User: The target is phospholipase A2/esterase from Aeropyrum.

Target sequence: MGVNEAYEALLRACGDGDFEECRSGYQRFLEEACREAGTCPKRRSSGAGRGKYVWVESIIRSGVPDGRSRLILYVISRYLVNVKGLEPGEAEAVIDEFLRVCCEKHGNCRKIYKSWIRNVLRRVREGGWRPWTLERIRSEDPELYRIIEPIVSAGGG

Starting minibinder: QKEKEKKEKKEKEKKKAKKIRKKFKKEVDKMTREQLENLEKIINDRMRENFEELKEMVAKEGDGDYDNEEPLETFMELGIKKNVLEEKLKKQ

Here is the predicted structure of the unmutated complex.
Amino acid sequence: MGVNEAYEALLRACGDGDFEECRSGYQRFLEEACREAGTCPKRRSSGAGRGKYVWVESIIRSGVPDGRSRLILYVISRYLVNVKGLEPGEAEAVIDEFLRVCCEKHGNCRKIYKSWIRNVLRRVREGGWRPWTLERIRSEDPELYRIIEPIVSAGGG
Amino acid sequence: QKEKEKKEKKEKEKKKAKKIRKKFKKEVDKMTREQLENLEKIINDRMRENFEELKEMVAKEGDGDYDNEEPLETFMELGIKKNVLEEKLKKQ
């Protein structure tokens, strides 16, 4: 399938008014486009772009006092699956450890259901979604940005 | 609880798509064939511009730093409008 055909298929999928189909079509388009350009992300062993995500690793390691679900949904799950290339089971184990750290270091011990985590990881993998940038978090969820800002500043330098 | 939030998001997205289609259909229902063909060219040009912009982004940001969700509304709008126009032109 060529990139032109993938784009046409994307718009056809979106034209039916189904956002899930549209997301899937966009994922397939990105795969074709990056393959044609020679810029597809390598397997998780690649170091390219890792410095860009040091702040995510810092968040995972440090835990947070609040905003765990939003971080899992918009940042951590996407980073683990679509940047690091972990299998969903491996990613789930890292998320479990992140939650443990949130509880031990920050007292945030509220339960997050494993079924929700697994569903997020599955959808993130199917959608090929990338982590939100810090700039997007700052603009769209400033409360979350405030929570992570001290961790990002310390970890990034 | 999360399944309820997912269903609510899905319903909101469905309503948004229906509004786009309904509003655009009202506009095209008033148009002559020549006006429809001109509008089709305009939409095709926007699709071409969007396509080239996406390819340029992918070529420059090759480590997968794309934001999958920000462009979706644009794709929905273009795709729905293209479908409505094709349906209308087919019947003309």
């Amino acid at each position: 399938m060529g990139v032109n055909e993938a784009y046409e298929a994307l718009l056809r999928a979106c034209g039916d008014g189904d956002f899930e189909e549209c997301r899937s079509g966009y994922q397939r388009f990105l795969e074709e486009a990056c393959r044609e350009a020679g810029t597809c992300p390598k397997r998780r062993s690649s170091g390219a772009g890792r410095g860009k995500y040091v702040w995510v690793e810092s968040i995972i390691r440090s835990g947070v006092p609040d905003g765990r679900s939003r971080l899992i949904l918009y940042v951590i799950s996407r980073y683990l699956v679509n940047v690091k290339g972990l299998e969903p089971g491996e990613a789930e184990a890292v998320i479990d450890e992140f939650l443990r750290v949130c509880c031990e270091k920050h007292g945030n011990c509220r339960k997050i259901y494993k079924s929700w985590i697994r569903n997020v990881l599955r959808r993130v993998r199917e959608g090929g979604w990338r982590p939100w940038t810090l700039e997007r978090i700052r603009s769209e969820d400033p409360e979350l940005y405030r929570i992570i800002e001290p961790i990002v500043s310390a970890g990034g330098g | 609880q999360k399944e309820k939030e997912k269903k609510e998001k899905k319903e909101k997205e469905k309503k948004k798509a229906k509004k786009i289609r309904k509003k655009f259909k009202k506009e095209v229902d008033k148009m002559t064939r020549e006006q429809l063909e001109n509008l089709e060219k305009i939409i095709n040009d926007r699709m071409r511009e969007n396509f080239e912009e996406l390819k340029e982004m992918v070529a420059k940001e090759g480590d997968g730093d794309y934001d999958n969700e920000e462009p979706l509304e644009t794709f929905m709008e273009l795709g729905i409008k293209k479908n409505v126009l094709e349906e209308k032109l087919k019947k003309q």

All structures here, and the effects judged at their interfaces, are computed rather than measured.

If we swap K to D at position 10, does the binder hold on any differently?

Model: Not really; predicted binding is about the same. Binder K10 touches target E20, whereas D10 forms a salt bridge with target R23. The pose shifts and binder E13 loses its own bridge to R23, so the changes may cancel. The starting design remains the incumbent.

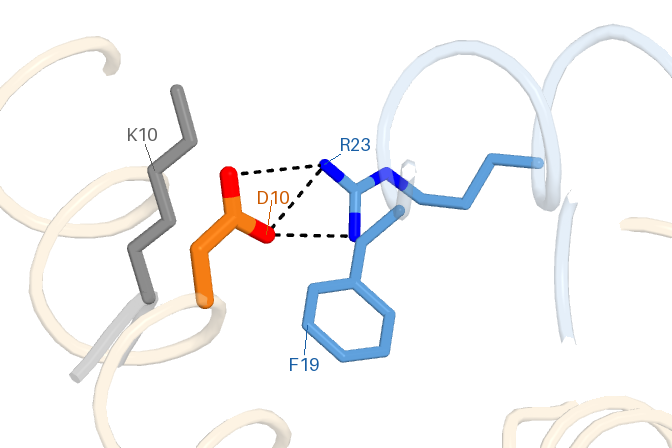
K to D at position 10 near target F19 and R23, with the old side chain gray, the new orange and target residues blue. These views use one predicted model apiece and draw its polar contacts as dashes; a bond that most other predictions lack is treated as absent in the text.

User: Is L to Y at position 54 a help, a hindrance or neither?

Model: A predicted hindrance. Binder L54 rests against target Y7 and F29, while tyrosine keeps only F29. Its larger ring probably fits less well between these aromatics.

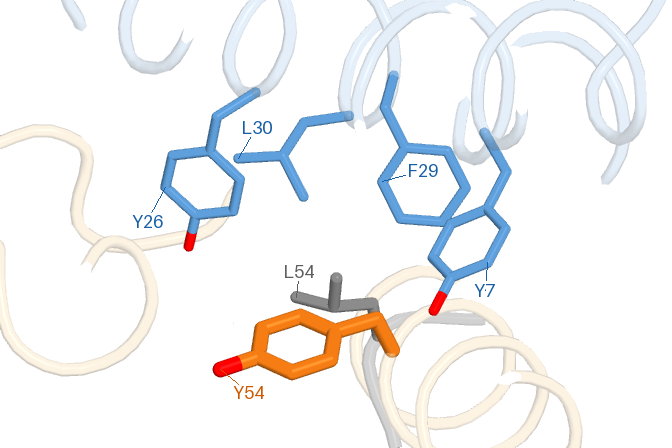
L to Y at position 54, with target Y7, Y26, F29 and L30.

User: Does binding survive D to P at position 63 intact?

Model: Yes, and it is predicted to improve. In the binder's loop, aspartate only grazes target P41, whereas proline nestles against target L30, C34 and P41. A nonpolar ring plausibly suits this hydrophobic patch better than a charge. This mutant becomes the incumbent.

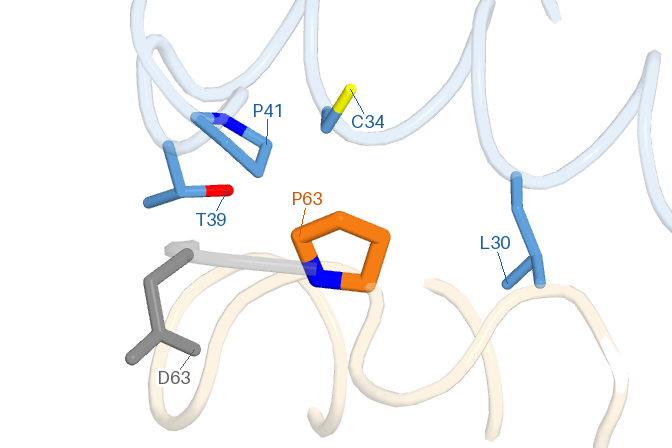
D to P at position 63, with target L30, C34, T39 and P41.

User: Q to L at position 1, E to Q at 3 and K to M at 16: good idea or bad?

Model: Neither; modelled binding holds steady. Binder positions 1 and 3 have no stable target contact before or after, and position 16 gives up only a faint touch on target F19. The incumbent stays.

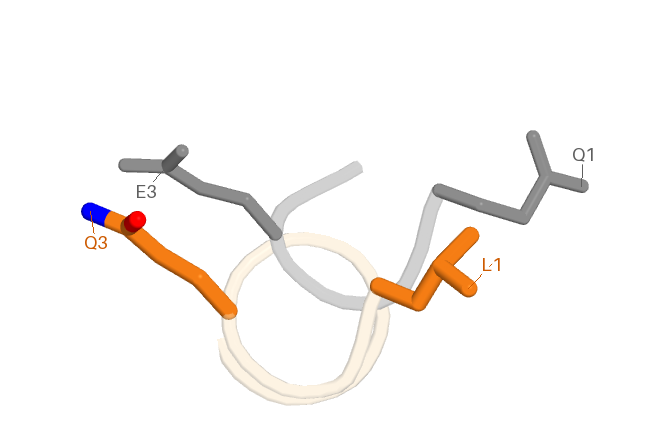
Q to L at position 1 and E to Q at position 3.

User: Say whether E to A at position 3 hurts or helps.

Model: Neither, by prediction. This site in the binder's first helix engages nothing on the target with either side chain, and the edit is not kept.

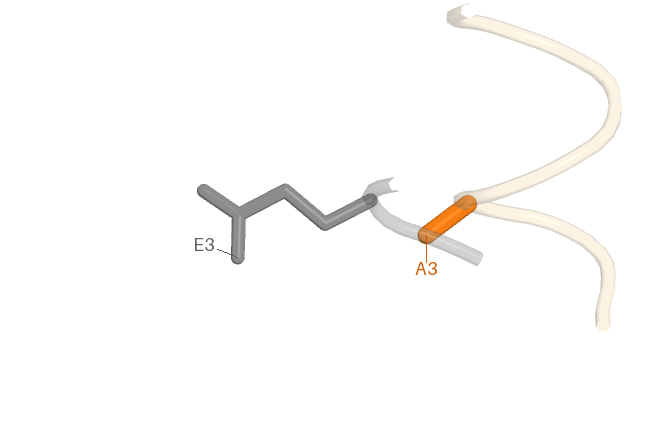
E to A at position 3, with no target residue nearby.

User: Does L to F at position 72 change the binder's hold?

Model: Not really; the predicted hold is similar, so the incumbent stands. Both loop residues touch target C22 and R23, but phenylalanine loses target Y26. New polar contacts elsewhere, including binder K55 with target E36, may compensate.

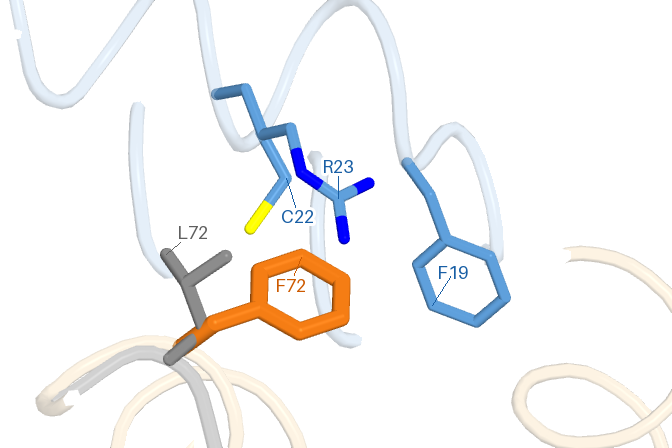
L to F at position 72, with target F19, C22 and R23.

User: What is your verdict on K to L at position 2, Y to H at 66 and P to E at 71?

Model: A hindrance to predicted binding. Binder position 2 sheds a like-charge encounter with target R138, position 66 trades target E31 for Y26 and L30, and position 71 nearly loses target Y26. Removing the loop's proline may be costly, but no edit is isolated.

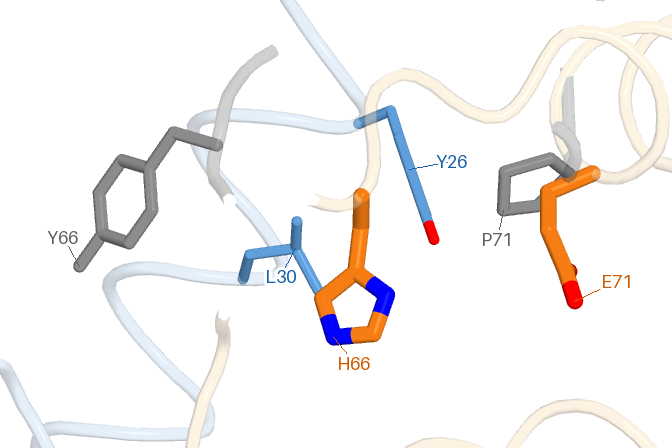
Y to H at position 66 and P to E at 71, with target Y26 and L30.

User: Does binding survive D to W at position 67, P to M at 71 and M to V at 76 intact?

Model: No, it is predicted to weaken. Binder W67 gains contact with target R23, Y26 and Q27, but binder M71 only brushes Y26, and the shorter V76 no longer reaches target C14 or G17. Those losses may outweigh the tryptophan's gains.

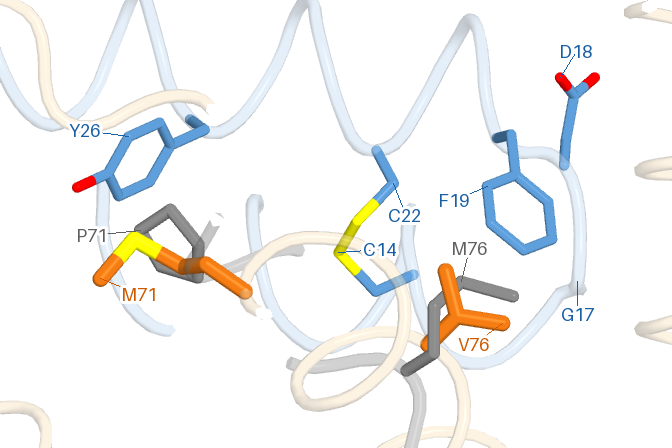
M to V at position 76 and P to M at 71, with target C14, G17, F19, C22 and Y26.

User: Y to I at position 66, E to T at 69 and L to V at 72: good idea or bad?

Model: Good idea; predicted affinity rises. Binder Y66 touches target E31, while I66 adds target Q27, L30 and R44, with a backbone hydrogen bond to Q27. Binder position 69 exchanges a salt bridge with target R23 for contact with Y26, and position 72 leaves target C22, R23 and Y26 for N82 and G128.

The pose shifts, bringing salt bridges from binder K16 and D67 to target E87 and R44, respectively. Smaller, branched side chains may let the loop seat better, though the credit belongs to the set. This mutant becomes the incumbent.

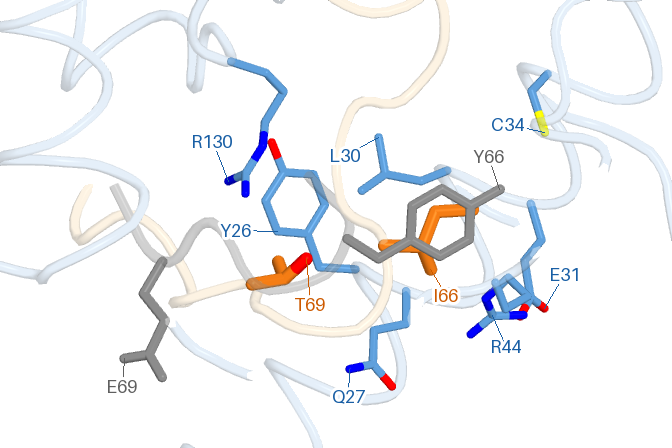
Y to I at position 66 and E to T at 69, with target Y26, Q27, L30, E31 and R44.

User: Does E to L at position 61 hurt or help?

Model: It hurts predicted binding badly. Binder E61 hydrogen-bonds to target T133, which leucine's side chain cannot do. The pose shifts and binder K16 loses target E87, suggesting that the glutamate anchors the wider arrangement.

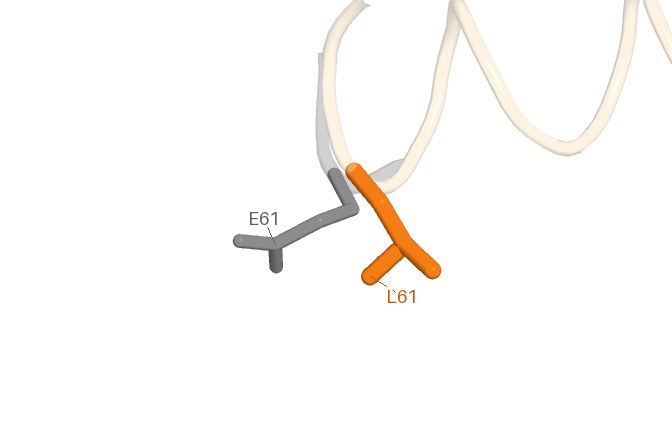
E to L at position 61.

User: With E to D at position 49, V to F at 72 and F to P at 75, is the hold any different?

Model: Yes, the modelled hold weakens. Binder position 49 stays out of contact, and F72 abandons target N82 and G128. Binder F75 spans target L10, L11, C14 and Y26, whereas proline keeps only L10 and may disturb the third helix.

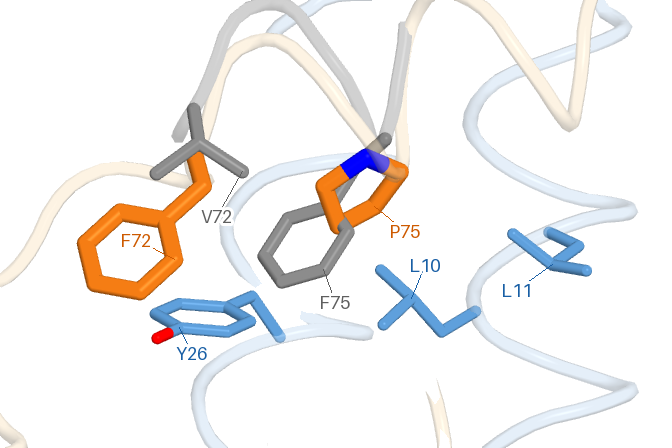
F to P at position 75 and V to F at 72, with target L10, L11 and Y26.

User: Is M to A at position 47 a help or a hindrance?

Model: A hindrance, as computed. The backbone hydrogen bond with target Y7 survives, but contact with target L11 disappears and the pose moves. Alanine is probably too short to cover that leucine.

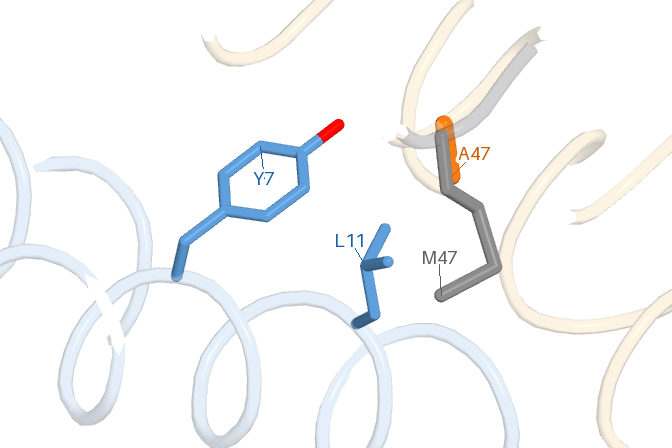
M to A at position 47, with target Y7 and L11.

User: Does binding survive K to R at position 60?

Model: Yes, it is predicted to stay intact. The charge is preserved, and neither binder side chain makes a lasting target contact. The incumbent is unchanged.

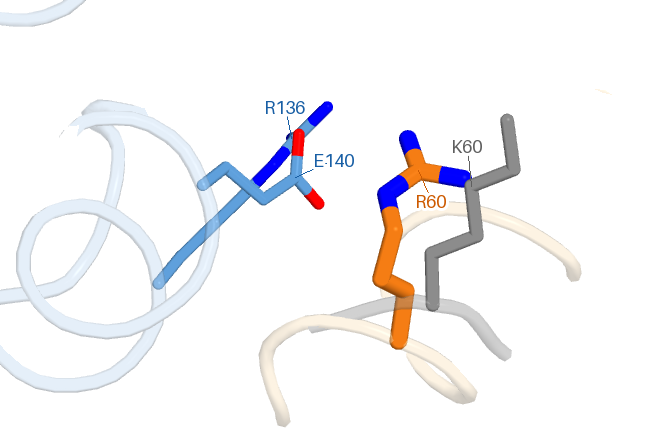
K to R at position 60, with target R136 and E140.

User: K to D at position 10, I to V at 66 and P to Y at 71: good idea or bad?

Model: Bad idea; predicted binding drops. Binder D10 puts a like charge beside target E20, where K10 makes a salt bridge. Binder V66 loses isoleucine's broad packing, and position 71 moves from target C22 and R23 to Y26 as the pose shifts. Any of these could contribute.

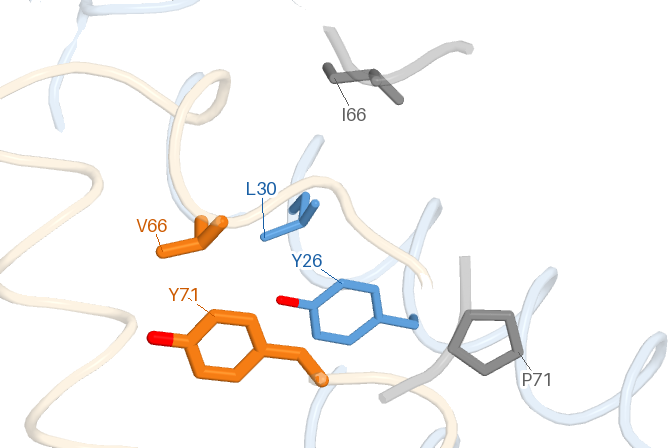
I to V at position 66 and P to Y at 71, with target Y26 and L30.

User: Say whether E to D at position 61, D to L at 65 and F to M at 75 hurt or help.

Model: Together they hurt predicted binding. In a shifted pose, the shorter binder D61 misses target T133, and binder M75 loses target C14. Binder L65 settles against target R130, apparently without making up the difference.

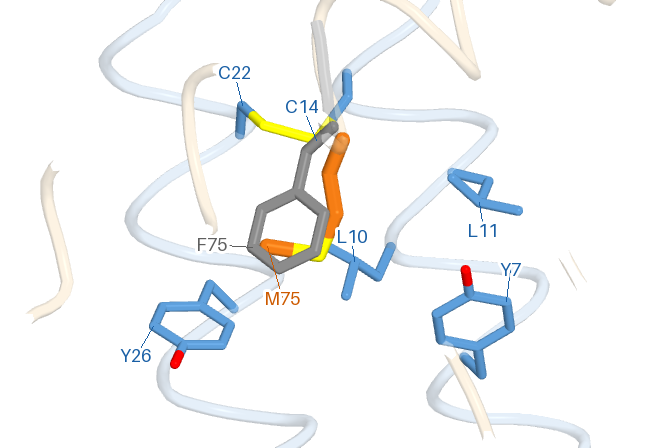
F to M at position 75, with target L10, L11, C14 and Y26.

User: Does V to F at position 72 alone alter the hold?

Model: Yes, the binder is predicted to lose some hold. Phenylalanine sits against target C22 and R23 instead of N82 and G128, and binder I66 loses its hydrogen bond to target Q27. Since phenylalanine is tolerated in place of leucine, the cost here seems to be losing the pose available with valine.

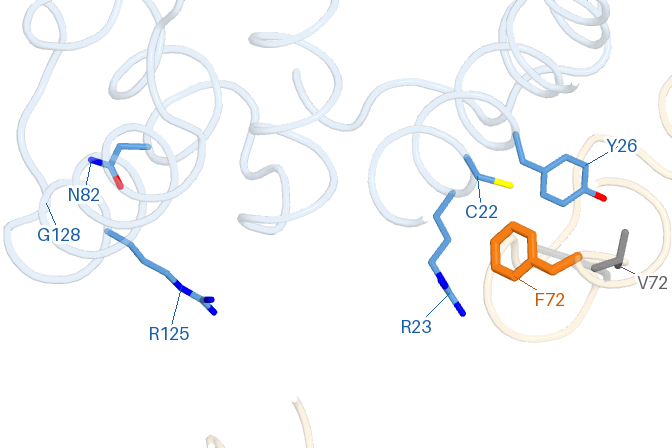
V to F at position 72, with target C22, R23, N82 and G128.

User: What is your verdict on K to D at position 10, V to F at 72 and N to R at 83?

Model: A large predicted hindrance. Binder R83 trades a hydrogen bond to target G15's backbone for a salt bridge with target D16. Binder D10 loses target E20, and F72 again leaves target N82 and G128. Phenylalanine is unfavorable alone, but the other edits' shares cannot be separated.

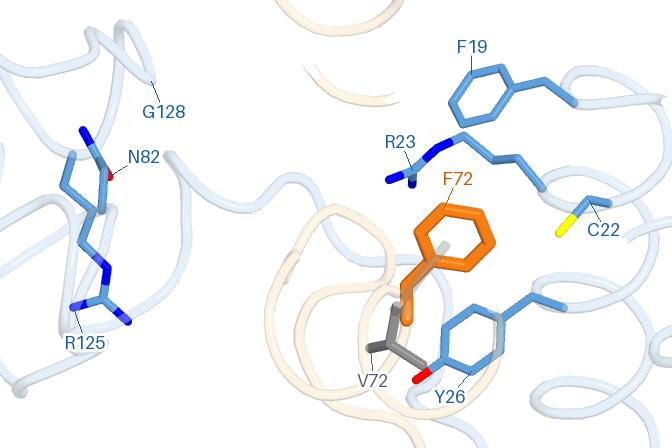
V to F at position 72, with target F19, C22, R23, Y26, N82 and G128.

User: Which design comes out best?

Model: The incumbent carrying D to P at position 63, Y to I at 66, E to T at 69 and L to V at 72. It is predicted to bind far better than the start, with a confidently modelled interface.

Final sequence: QKEKEKKEKKEKEKKKAKKIRKKFKKEVDKMTREQLENLEKIINDRMRENFEELKEMVAKEGPGDIDNTEPVETFMELGIKKNVLEEKLKKQ

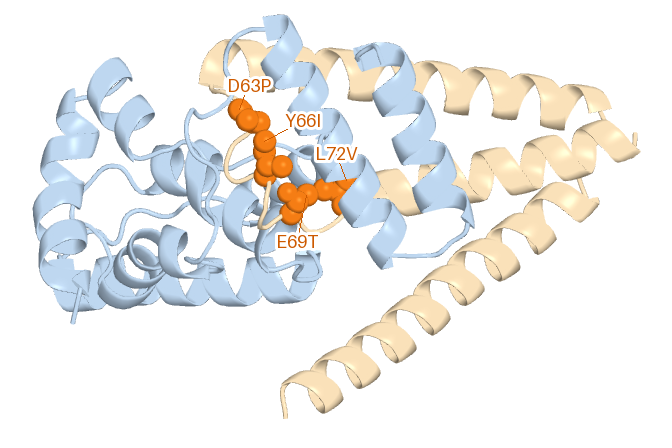
The final complex, with the target pale blue, the binder pale orange and changed side chains as orange spheres.

User: What does this target want from a binder?

Model: The predictions favor hydrophobic cover from the binder's helices: a long M47 on target L11, leucine at 54 on target F29 and, judging from combined edits, an aromatic F75 and a long M76 around target C14. Binder F51 also sits against target Y7 and F29, though no mutant probes it.

In the binder's loop, they favor proline at 63 against target L30, C34 and P41, and the compact, branched set I66, T69 and V72, with P71 retained. Among polar contacts, they favor glutamate at 61 reaching target T133, while the bridge from binder K16 to target E87 accompanies the best pose.

They argue against tyrosine at 54, alanine at 47, leucine at 61 and, once the loop is reseated, phenylalanine at 72. Edits at noncontacting binder positions such as 3 and 60 offer little predicted gain.